The target is a bacterial enoyl-CoA hydratase/isomerase family protein.

Target sequence: MSDDAVIISRKRDIATLRLNRPAKYNALNQDLLDRLHGAAAELAFDDDVRAVVLTGEGKAFCAGGDLKEINEDEPDQPGRAFWRLAGRFHEAVKELRAMAKPTIAAINGPAAGGGFSLALACDLRVMSDAAFLKIGYIANGLSIDGGGSFSLPRLVGMGRAMEIAFLDEKISAERALEIGLVNRVASADELDNVAHELANRLAEMPTGALGRAKRLFNASFQNTLERQLELEREAIAEAGNSDEGREGMNAFLEKREPQYR

Starting nanobody sequence: EVKLVESGGGLVQPGGSLRLSCAASGRTFRISATGWYRQTPGKQRDLVAGITRTGGTFYGDSVKGRFTISRDNTKNTVYLQMNSLKPEDTAVYYCAAISFEGDYLSYIIYWGQGTQVTVSS

In silico complex, binder last:
């Protein structure tokens, strides 16, 4: 059994990224974040991997930043410790968010603070009915990081994002589904099956096309319509010349099922 | 834009060692991770090793314990130290870099031209 803070396992062309500090509720420290970035980069490079599932070992998904290690690092200047830790966190977030293959958070238990933000960095979310989400930052006098201030309003709208951040209430799986924070809810016993079934469905899809859609949606809130239309024009032209685009068009014209996997 | 140039390939006897170099130029501050791949004729490329901006490393199963990846930030160069080489390690080795272009909207993998490693008696 590996003691590494992040474990990669593979089953065919689906990889699972597992946070592995269960005794610490998968709290984000420098070692975990460096390993998470390394694991995400490894999977980004791995052409045999078509979909990635991110989950936590043990009772929690991720409890957020490891405040004990931050305090021990720079007890007189904790801002320096936060600066360095957030920088490493954001390297991992950027890798996950930009990866040209779908990522699914399987939220197996509580996801709080940076753990909440990390779940939002994935493309899709399946949440255990026994789990909850909690923003946590402002109630502790801290500030949202991990991409949470980017992702949250884009998922639930600005008004709900302010409410969630300011009031710091636990968000149940049922509520998270209702407001668009998560895509699926599963019982705790079925979470892994539901997440992997979704990953298998995505693995049947053309990964290049999924990656283009991911990039276009991520860009859309920051662009004018005119700029977005130019990005779409470039993306569809590239898709048309790709092996996937040729297979998709041929399969349609031949009235058969396309094969991308 | 980022440009990658590999060097250090060649012919070596089984059990020998080689060190590959991947020198990066251009907008190297945008590189989040650099990796090595290898490809044998008729096969898909295999990930050999990689190193992140923050120093995290990862290795393919067939090379763990024999290969070591490292980085010299002052020279913008990533090294692959290959020890205990086997005939099965014979391949073209490619350097690759993940680069974030613009405001994280583009994610590009740049590739070098490759360097041949041949392990033969």
């Amino acid at each position: 059994m590996s003691d590494d803070a992040v474990i990669i396992s593979r089953k065919r062309d689906i990889a699972t990224l597992r946070l592995n500090r269960p005794a610490k509720y998968n709290a984000l420290n420098q070692d975990l974040l460096d390993r998470l970035h390394g694991a995400a980069a490894e999977l980004a490079f791995d052409d045999d991997v078509r979909a990635v599932v991110l989950t936590g070992e043990g009772k929690a998904f991720c409890a957020g930043g490891d405040l004990k290690e931050i305090n021990e690092d720079e007890p007189d200047q904790p801002g320096r410790a936060f600066w360095r830790l957030a920088g490493r966190f954001h390297e991992a977030v950027k890798e996950l968010r930009a990866m040209a293959k779908p990522t699914i958070a399987a939220i197996n238990g509580p996801a709080a603070g940076g753990g909440f933000s990390l779940a939002l960095a994935c493309d899709l979310r399946v949440m255990s009915d026994a789990a909850f989400l909690k923003i946590g930052y402002i109630a502790n006098g801290l500030s949202i990081d991990g991409g949470g201030s980017f992702s949250l309003p884009r998922l639930v709208g600005m008004g709900r994002a302010m409410e969630i951040a300011f009031l710091d209430e636990k968000i149940s799986a049922e509520r998270a589904l209702e407001i668009g924070l998560v895509n699926r809810v599963a019982s705790a016993d079925e979470l892994d099956n539901v997440a992997h079934e979704l990953a298998n469905r995505l693995a049947e899809m053309p990964t290049g096309a999924l990656g283009r859609a991911k990039r276009l949606f991520n860009a859309s809130f920051q662009n004018t319509l005119e700029r977005q239309l130019e990005l779409e024009r470039e993306a569809i032209a590239e898709a048309g010349n790709s092996d996937e685009g040729r297979e998709g068009m041929n399969a349609f014209l031949e009235k058969r099922e396309p094969q991308y996997r | 834009e980022v440009k990658l140039v590999e060097s250090g390939g060649g012919l070596v006897q089984p059990g020998g060692s080689l060190r590959l170099s991947c020198a990066a130029s251009g907008r190297t501050f945008r590189i989040s991770a650099t990796g090595w791949y290898r490809q044998t004729p008729g096969k898909q490329r295999d990930l050999v090793a990689g190193i992140t901006r923050t120093g995290g490393t990862f290795y393919g199963d067939s090379v763990k314990g024999r290969f070591t990846i490292s980085r010299d930030n002052t020279k913008n160069t990533v090294y692959l130290q290959m020890n205990s080489l086997k005939p099965e390690d014979t391949a073209v080795y490619y350097c690759a870099a993940i680069s974030f272009e613009g405001d994280y909207l583009s994610y590009i993998i740049y590739w070098g031209q490759g360097t041949q490693v041949t392990v033969s008696s």

Every structure and binding effect we discuss is computed, not measured.

## Round 1: E101N and Y107F

We begin in the binder's CDR3, numbering sequentially along each chain. Together, E101N and Y107F render the binder about as sticky as before in the prediction. Position 101 has no steady partner either way. Without the tyrosine hydroxyl, ring 107 still rests on target A98 and M99 and adds A44 and E95. The extra contact brings no clear benefit, so the starting sequence remains our working design.

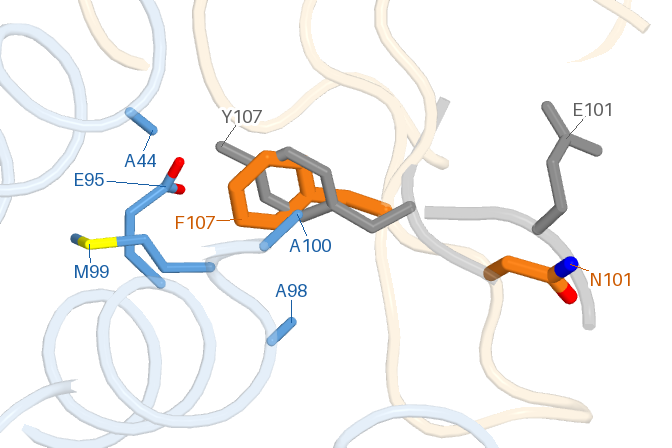
Y107F and E101N with target A44, E95, A98 and M99, showing old side chains in gray, new ones in orange and target residues in blue. The close-ups each come from a single predicted structure, whose polar contacts are dashed; a bond that most other predictions lack is treated as absent in the text.

## Round 2: A33S

Consider A33S in CDR1, which is predicted to worsen binding. The alanine grazes target A41 and F45, and serine does the same while also brushing E95. Elsewhere, binder A96 loses contact with F45. A hydroxyl may be unwelcome beside this nonpolar patch, and we keep alanine.

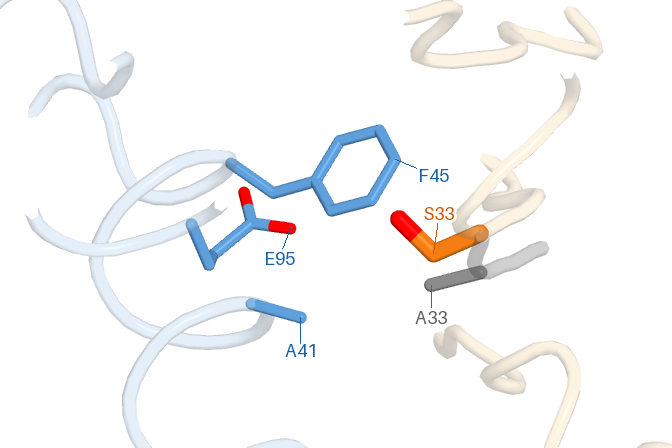
A33S beside target A41, F45 and E95.

## Round 3: Y104F and I109Q

Next come Y104F and I109Q in CDR3, and the result is a looser predicted binder than the working design. Position 104, previously without a steady partner, now lies against target N218. But where isoleucine 109 sat against target F45, glutamine hardly reaches it. Losing that hydrophobic contact could be the cost, though we cannot separate the two mutations. Neither is kept.

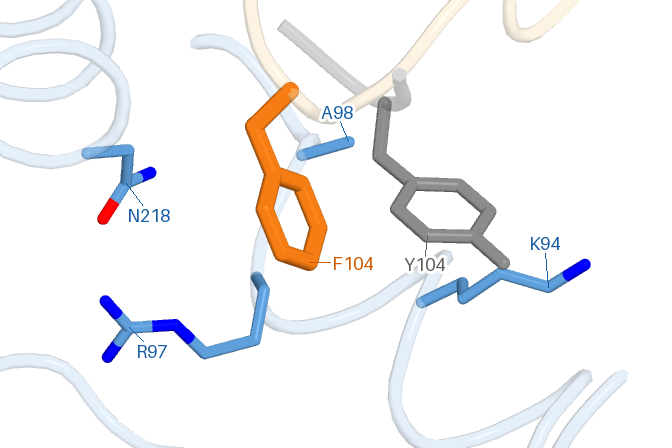
Y104F with target K94, R97, A98 and N218.

## Round 4: F58L

Carrying F58L in CDR2, the binder is expected to attach far less firmly. The phenylalanine lies across a target helix, touching G38, A41, E42 and F45. With leucine, the binder cannot be placed reliably, so we have no new contacts to read. Plausibly this surface needs a broad, flat ring. Phenylalanine stays.

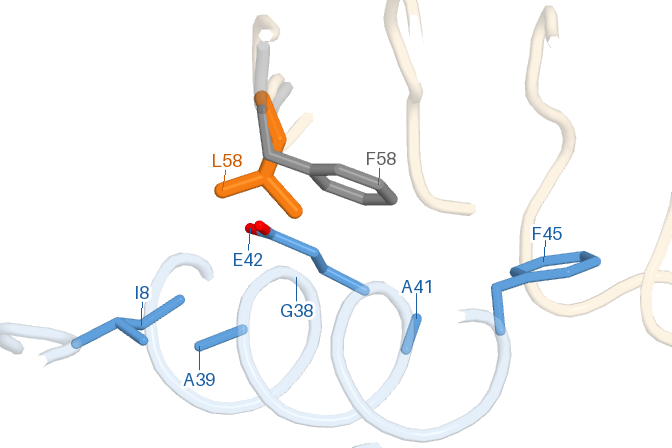
F58L with target G38, A41, E42 and F45.

## Round 5: L105D

L105D in CDR3 makes predicted binding weaker. Leucine only skims target N218 and A219, and aspartate skims R215, A219 and Q222 without forming a salt bridge. A charge near the interface can be costly without a good partner, which may be the trouble here. Binder F58 also loses contact with target G38. We keep leucine.

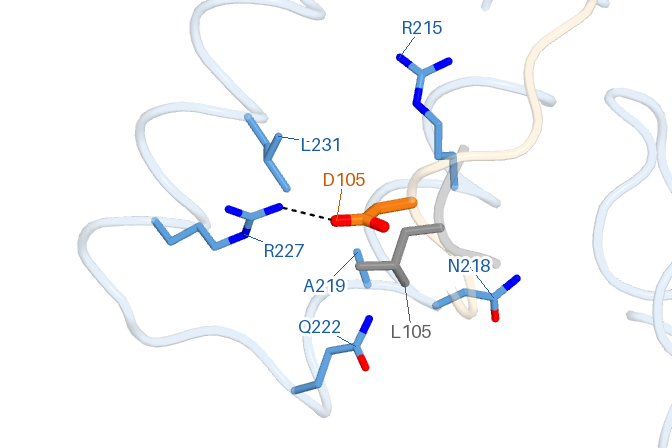
L105D near target R215, N218, A219 and Q222.

## Round 6: G35R

Here G35R in CDR1 renders the modelled binder far less sticky. Glycine makes only glancing contact with target F45, whereas arginine presses against it and hydrogen bonds to the backbone of target A41. But look at the neighbors: binder Y37 loses both its packing and its hydrogen bond with F45, and binder S32 loses its bond to target E95. The bulky side chain seems to crowd out existing interactions, so glycine stays.

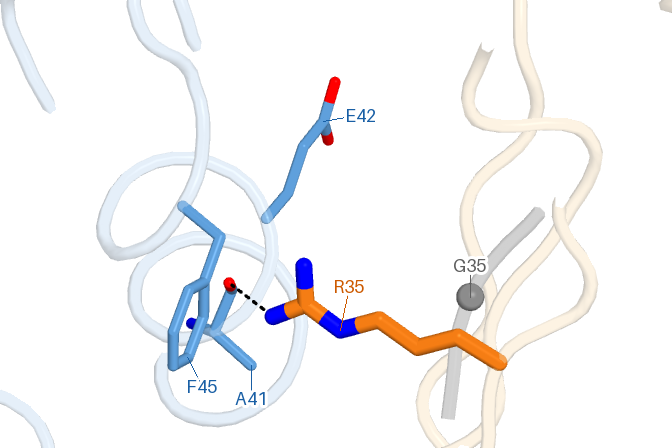
G35R beside target A41, E42 and F45.

## Round 7: R53N and I98L

Now consider R53N in CDR2 with I98L in CDR3, which together leave predicted binding about the same. Position 53 trades a salt bridge with target E91 for a hydrogen bond, and no longer holds a positive charge near target K94. Leucine 98 keeps isoleucine's contact with target F45 but lets go of E95. Gains and losses may cancel, and the working design is unchanged.

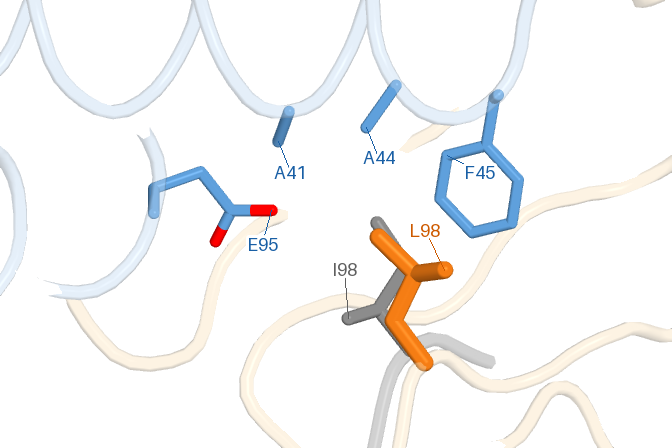
I98L with target A41, A44, F45 and E95.

## Round 8: I98R and L105Q

This time we evaluate I98R and L105Q in CDR3, and get a tighter predicted binder than the working design. Arginine 98 still lies against target F45, and replaces simple packing on E95 with a salt bridge. Its hydrocarbon stem suits the ring, and its charged tip suits the acid. Where leucine 105 made faint contact, glutamine settles against target N218 and Q222, hydrogen bonding to the latter.

Binder Y107 also gains a hydrogen bond to the E95 backbone, while binder S32 loses its bond to E95. Either mutation could drive the gain, and both enter the working design.

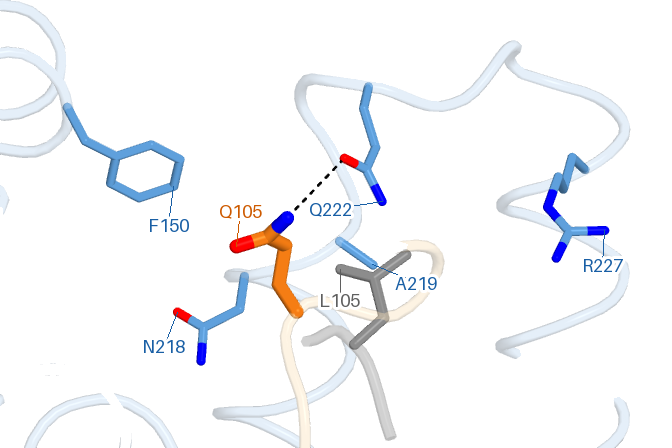
L105Q with target F150, N218, A219 and Q222.

## Round 9: Y107H

With Y107H in CDR3, the binder is predicted to attach less firmly. Tyrosine covers target K94, E95 and A98, and hydrogen bonds to both the side chain and backbone of E95. Histidine retains much of this but loses K94 and the backbone bond. The smaller ring probably cannot span the site, so we keep tyrosine.

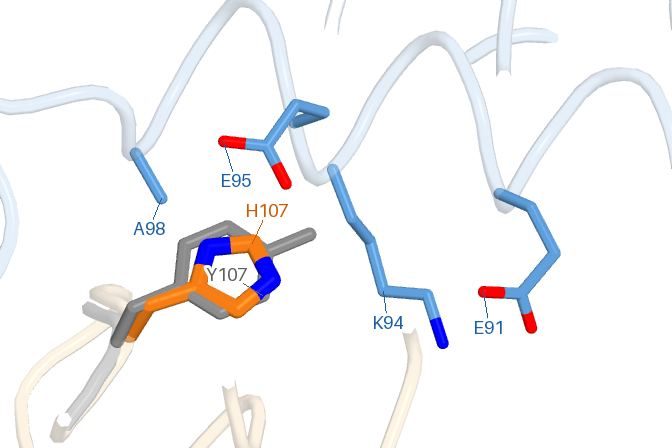
Y107H with target E91, K94, E95 and A98.

## Round 10: F58Y

F58Y in CDR2 makes computed binding far weaker. In the working design, phenylalanine rests on target A41, E42 and F45. Add just a hydroxyl, and no reliable bound arrangement emerges. Since leucine also fared badly, we can infer a closely fitted site that favors an aromatic ring without a polar tip. F58 stays.

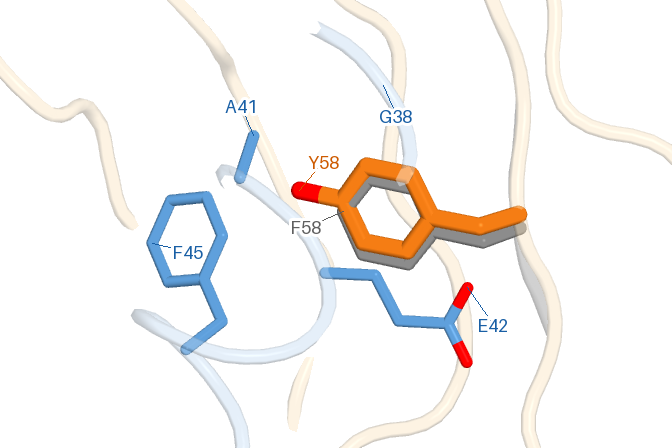
F58Y with target G38, A41, E42 and F45.

## Round 11: R98L and Q105L

Back in CDR3, R98L and Q105L render the binder far less sticky in the prediction. Leucine 98 still touches target F45 but cannot form the salt bridge to E95. Leucine 105 meets target F150 and N218, bonding to N218 through its own backbone, but gives up Q222. The salt bridge from binder R45 to target D47 goes too. Hydrophobic contact apparently cannot replace these polar interactions, although neither mutation is tested alone. We discard both.

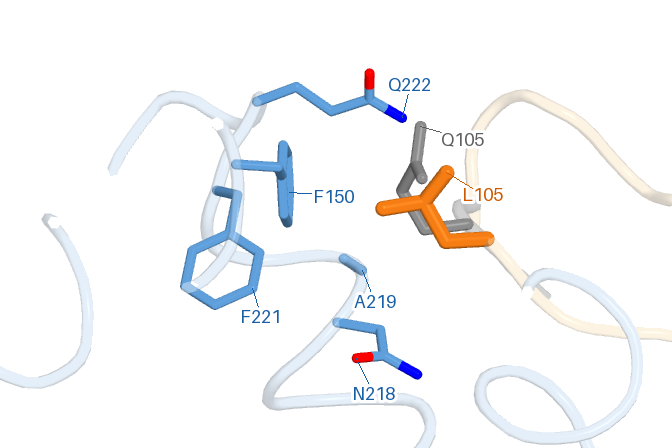
Q105L with target F150, N218, A219 and Q222.

## Round 12: R53N and G102P

Take R53N in CDR2 with G102P in CDR3, a pair predicted to improve binding. By now, arginine 53 touches target E91 without a salt bridge, and asparagine only brushes H37 and E91. At 102, a faint contact with target Q222 becomes a hydrogen bond from the binder's backbone, while binder Q105 loses its own bond to Q222.

Proline restricts backbone motion and may hold the loop in a useful shape. R53N appeared earlier in a neutral pair, which hints at proline's role without isolating it. Both join the working design.

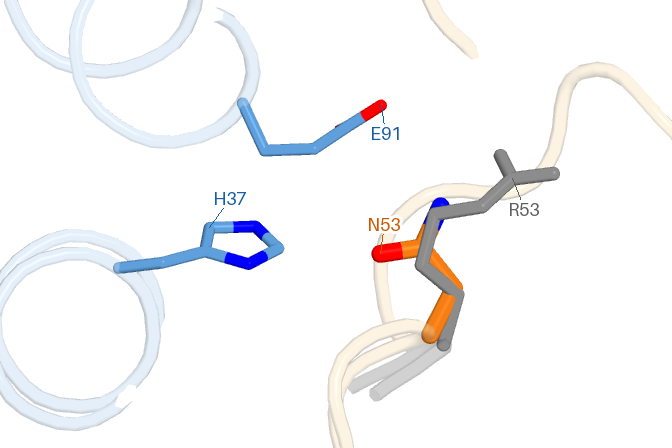
R53N beside target H37 and E91.

## Round 13: D103E

The mutation under test is D103E in CDR3, and the modelled binder is about as tight as the working design. Either residue hydrogen bonds to target Q222 through its own backbone, which may explain why a longer side chain with the same charge matters little. We retain aspartate.

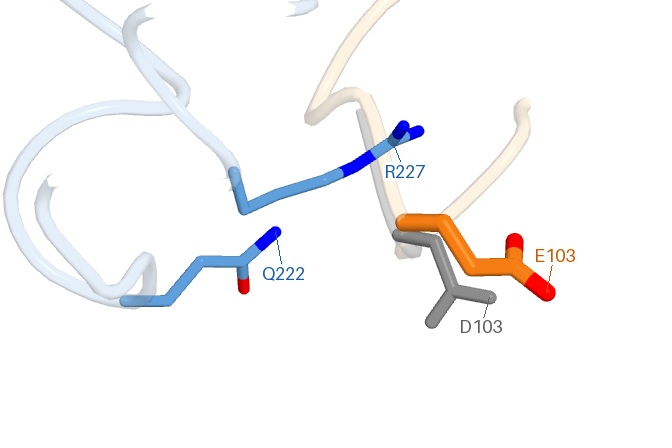
D103E with target Q222 and R227.

## Round 14: G56T

Carrying G56T in CDR2, the binder is expected to attach more firmly. Glycine has no steady contact here. Threonine hydrogen bonds to the backbone of target D34 and nestles against G38, where the lack of a side chain likely lets a small polar residue approach the helix. Nearby, binder N53 gains a hydrogen bond to target E91, while binder T54 loses one to H37. We carry G56T forward.

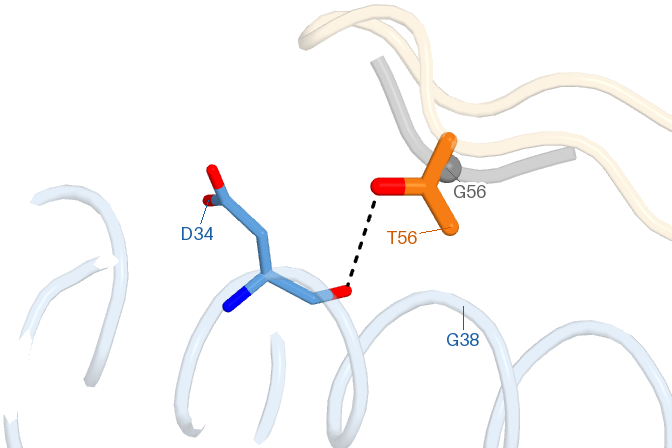
G56T beside target D34 and G38.

## Round 15: A33M and T56R

A33M in CDR1 and T56R in CDR2 make predicted binding far weaker. Methionine 33 touches target F45, as alanine already does. Arginine 56 lies against target D34 and R35, giving up threonine's hydrogen bond and bringing its positive charge close to that of R35. Binder F58 also loses contact with target A41. Repulsion, crowding or both may be responsible, and neither mutation is kept.

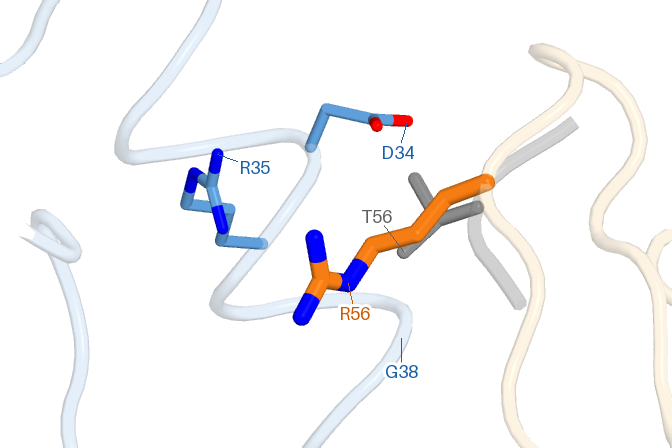
T56R with target D34, R35 and G38.

## What this target wants

The best design overall comes from round 14. It carries R53N, G56T, I98R, G102P and L105Q, and is predicted to bind far better than the start, with a confidently modelled interface.

Final sequence: EVKLVESGGGLVQPGGSLRLSCAASGRTFRISATGWYRQTPGKQRDLVAGITNTGTTFYGDSVKGRFTISRDNTKNTVYLQMNSLKPEDTAVYYCAARSFEPDYQSYIIYWGQGTQVTVSS

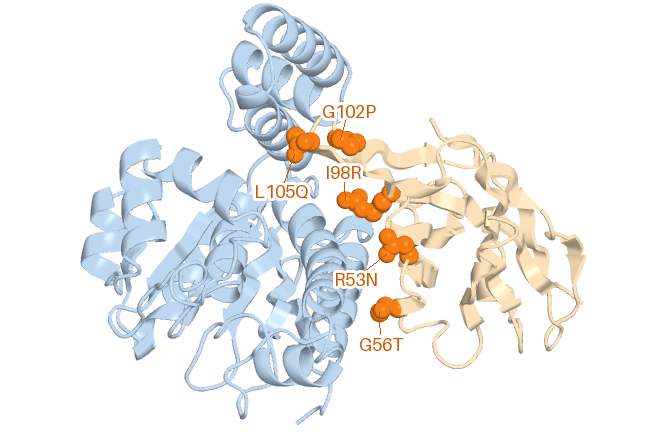
The final complex, with the target in pale blue, the binder in pale orange and side chains that differ from the start as orange spheres.

The predictions favor a binder that closely surrounds target F45, using A33, Y37, L47, F58 and the stem of R98. Position 58 prefers phenylalanine to either replacement tried, and positions 33 and 35 do best small and without polar side chains.

Around that core, they favor matched polar groups. Binder R98 pairs with target E95, framework R45 pairs with target D47, and threonine at 56 bonds to the backbone of target D34. In CDR3, a large aromatic ring at 107 covers target E95 and A98, and glutamine at 105 lies against target N218. The backbone of binder P102 and D103 engages target Q222. Remember that the gains at 98 and 105, and at 53 and 102, come only as pairs.

The predictions disfavor bulk at binder position 35, aspartate at 105 and histidine at 107. Paired mutations also caution against glutamine at 109 and a positive charge at 56, next to target R35. Above all, they favor adding polar contacts while preserving the fit around target F45.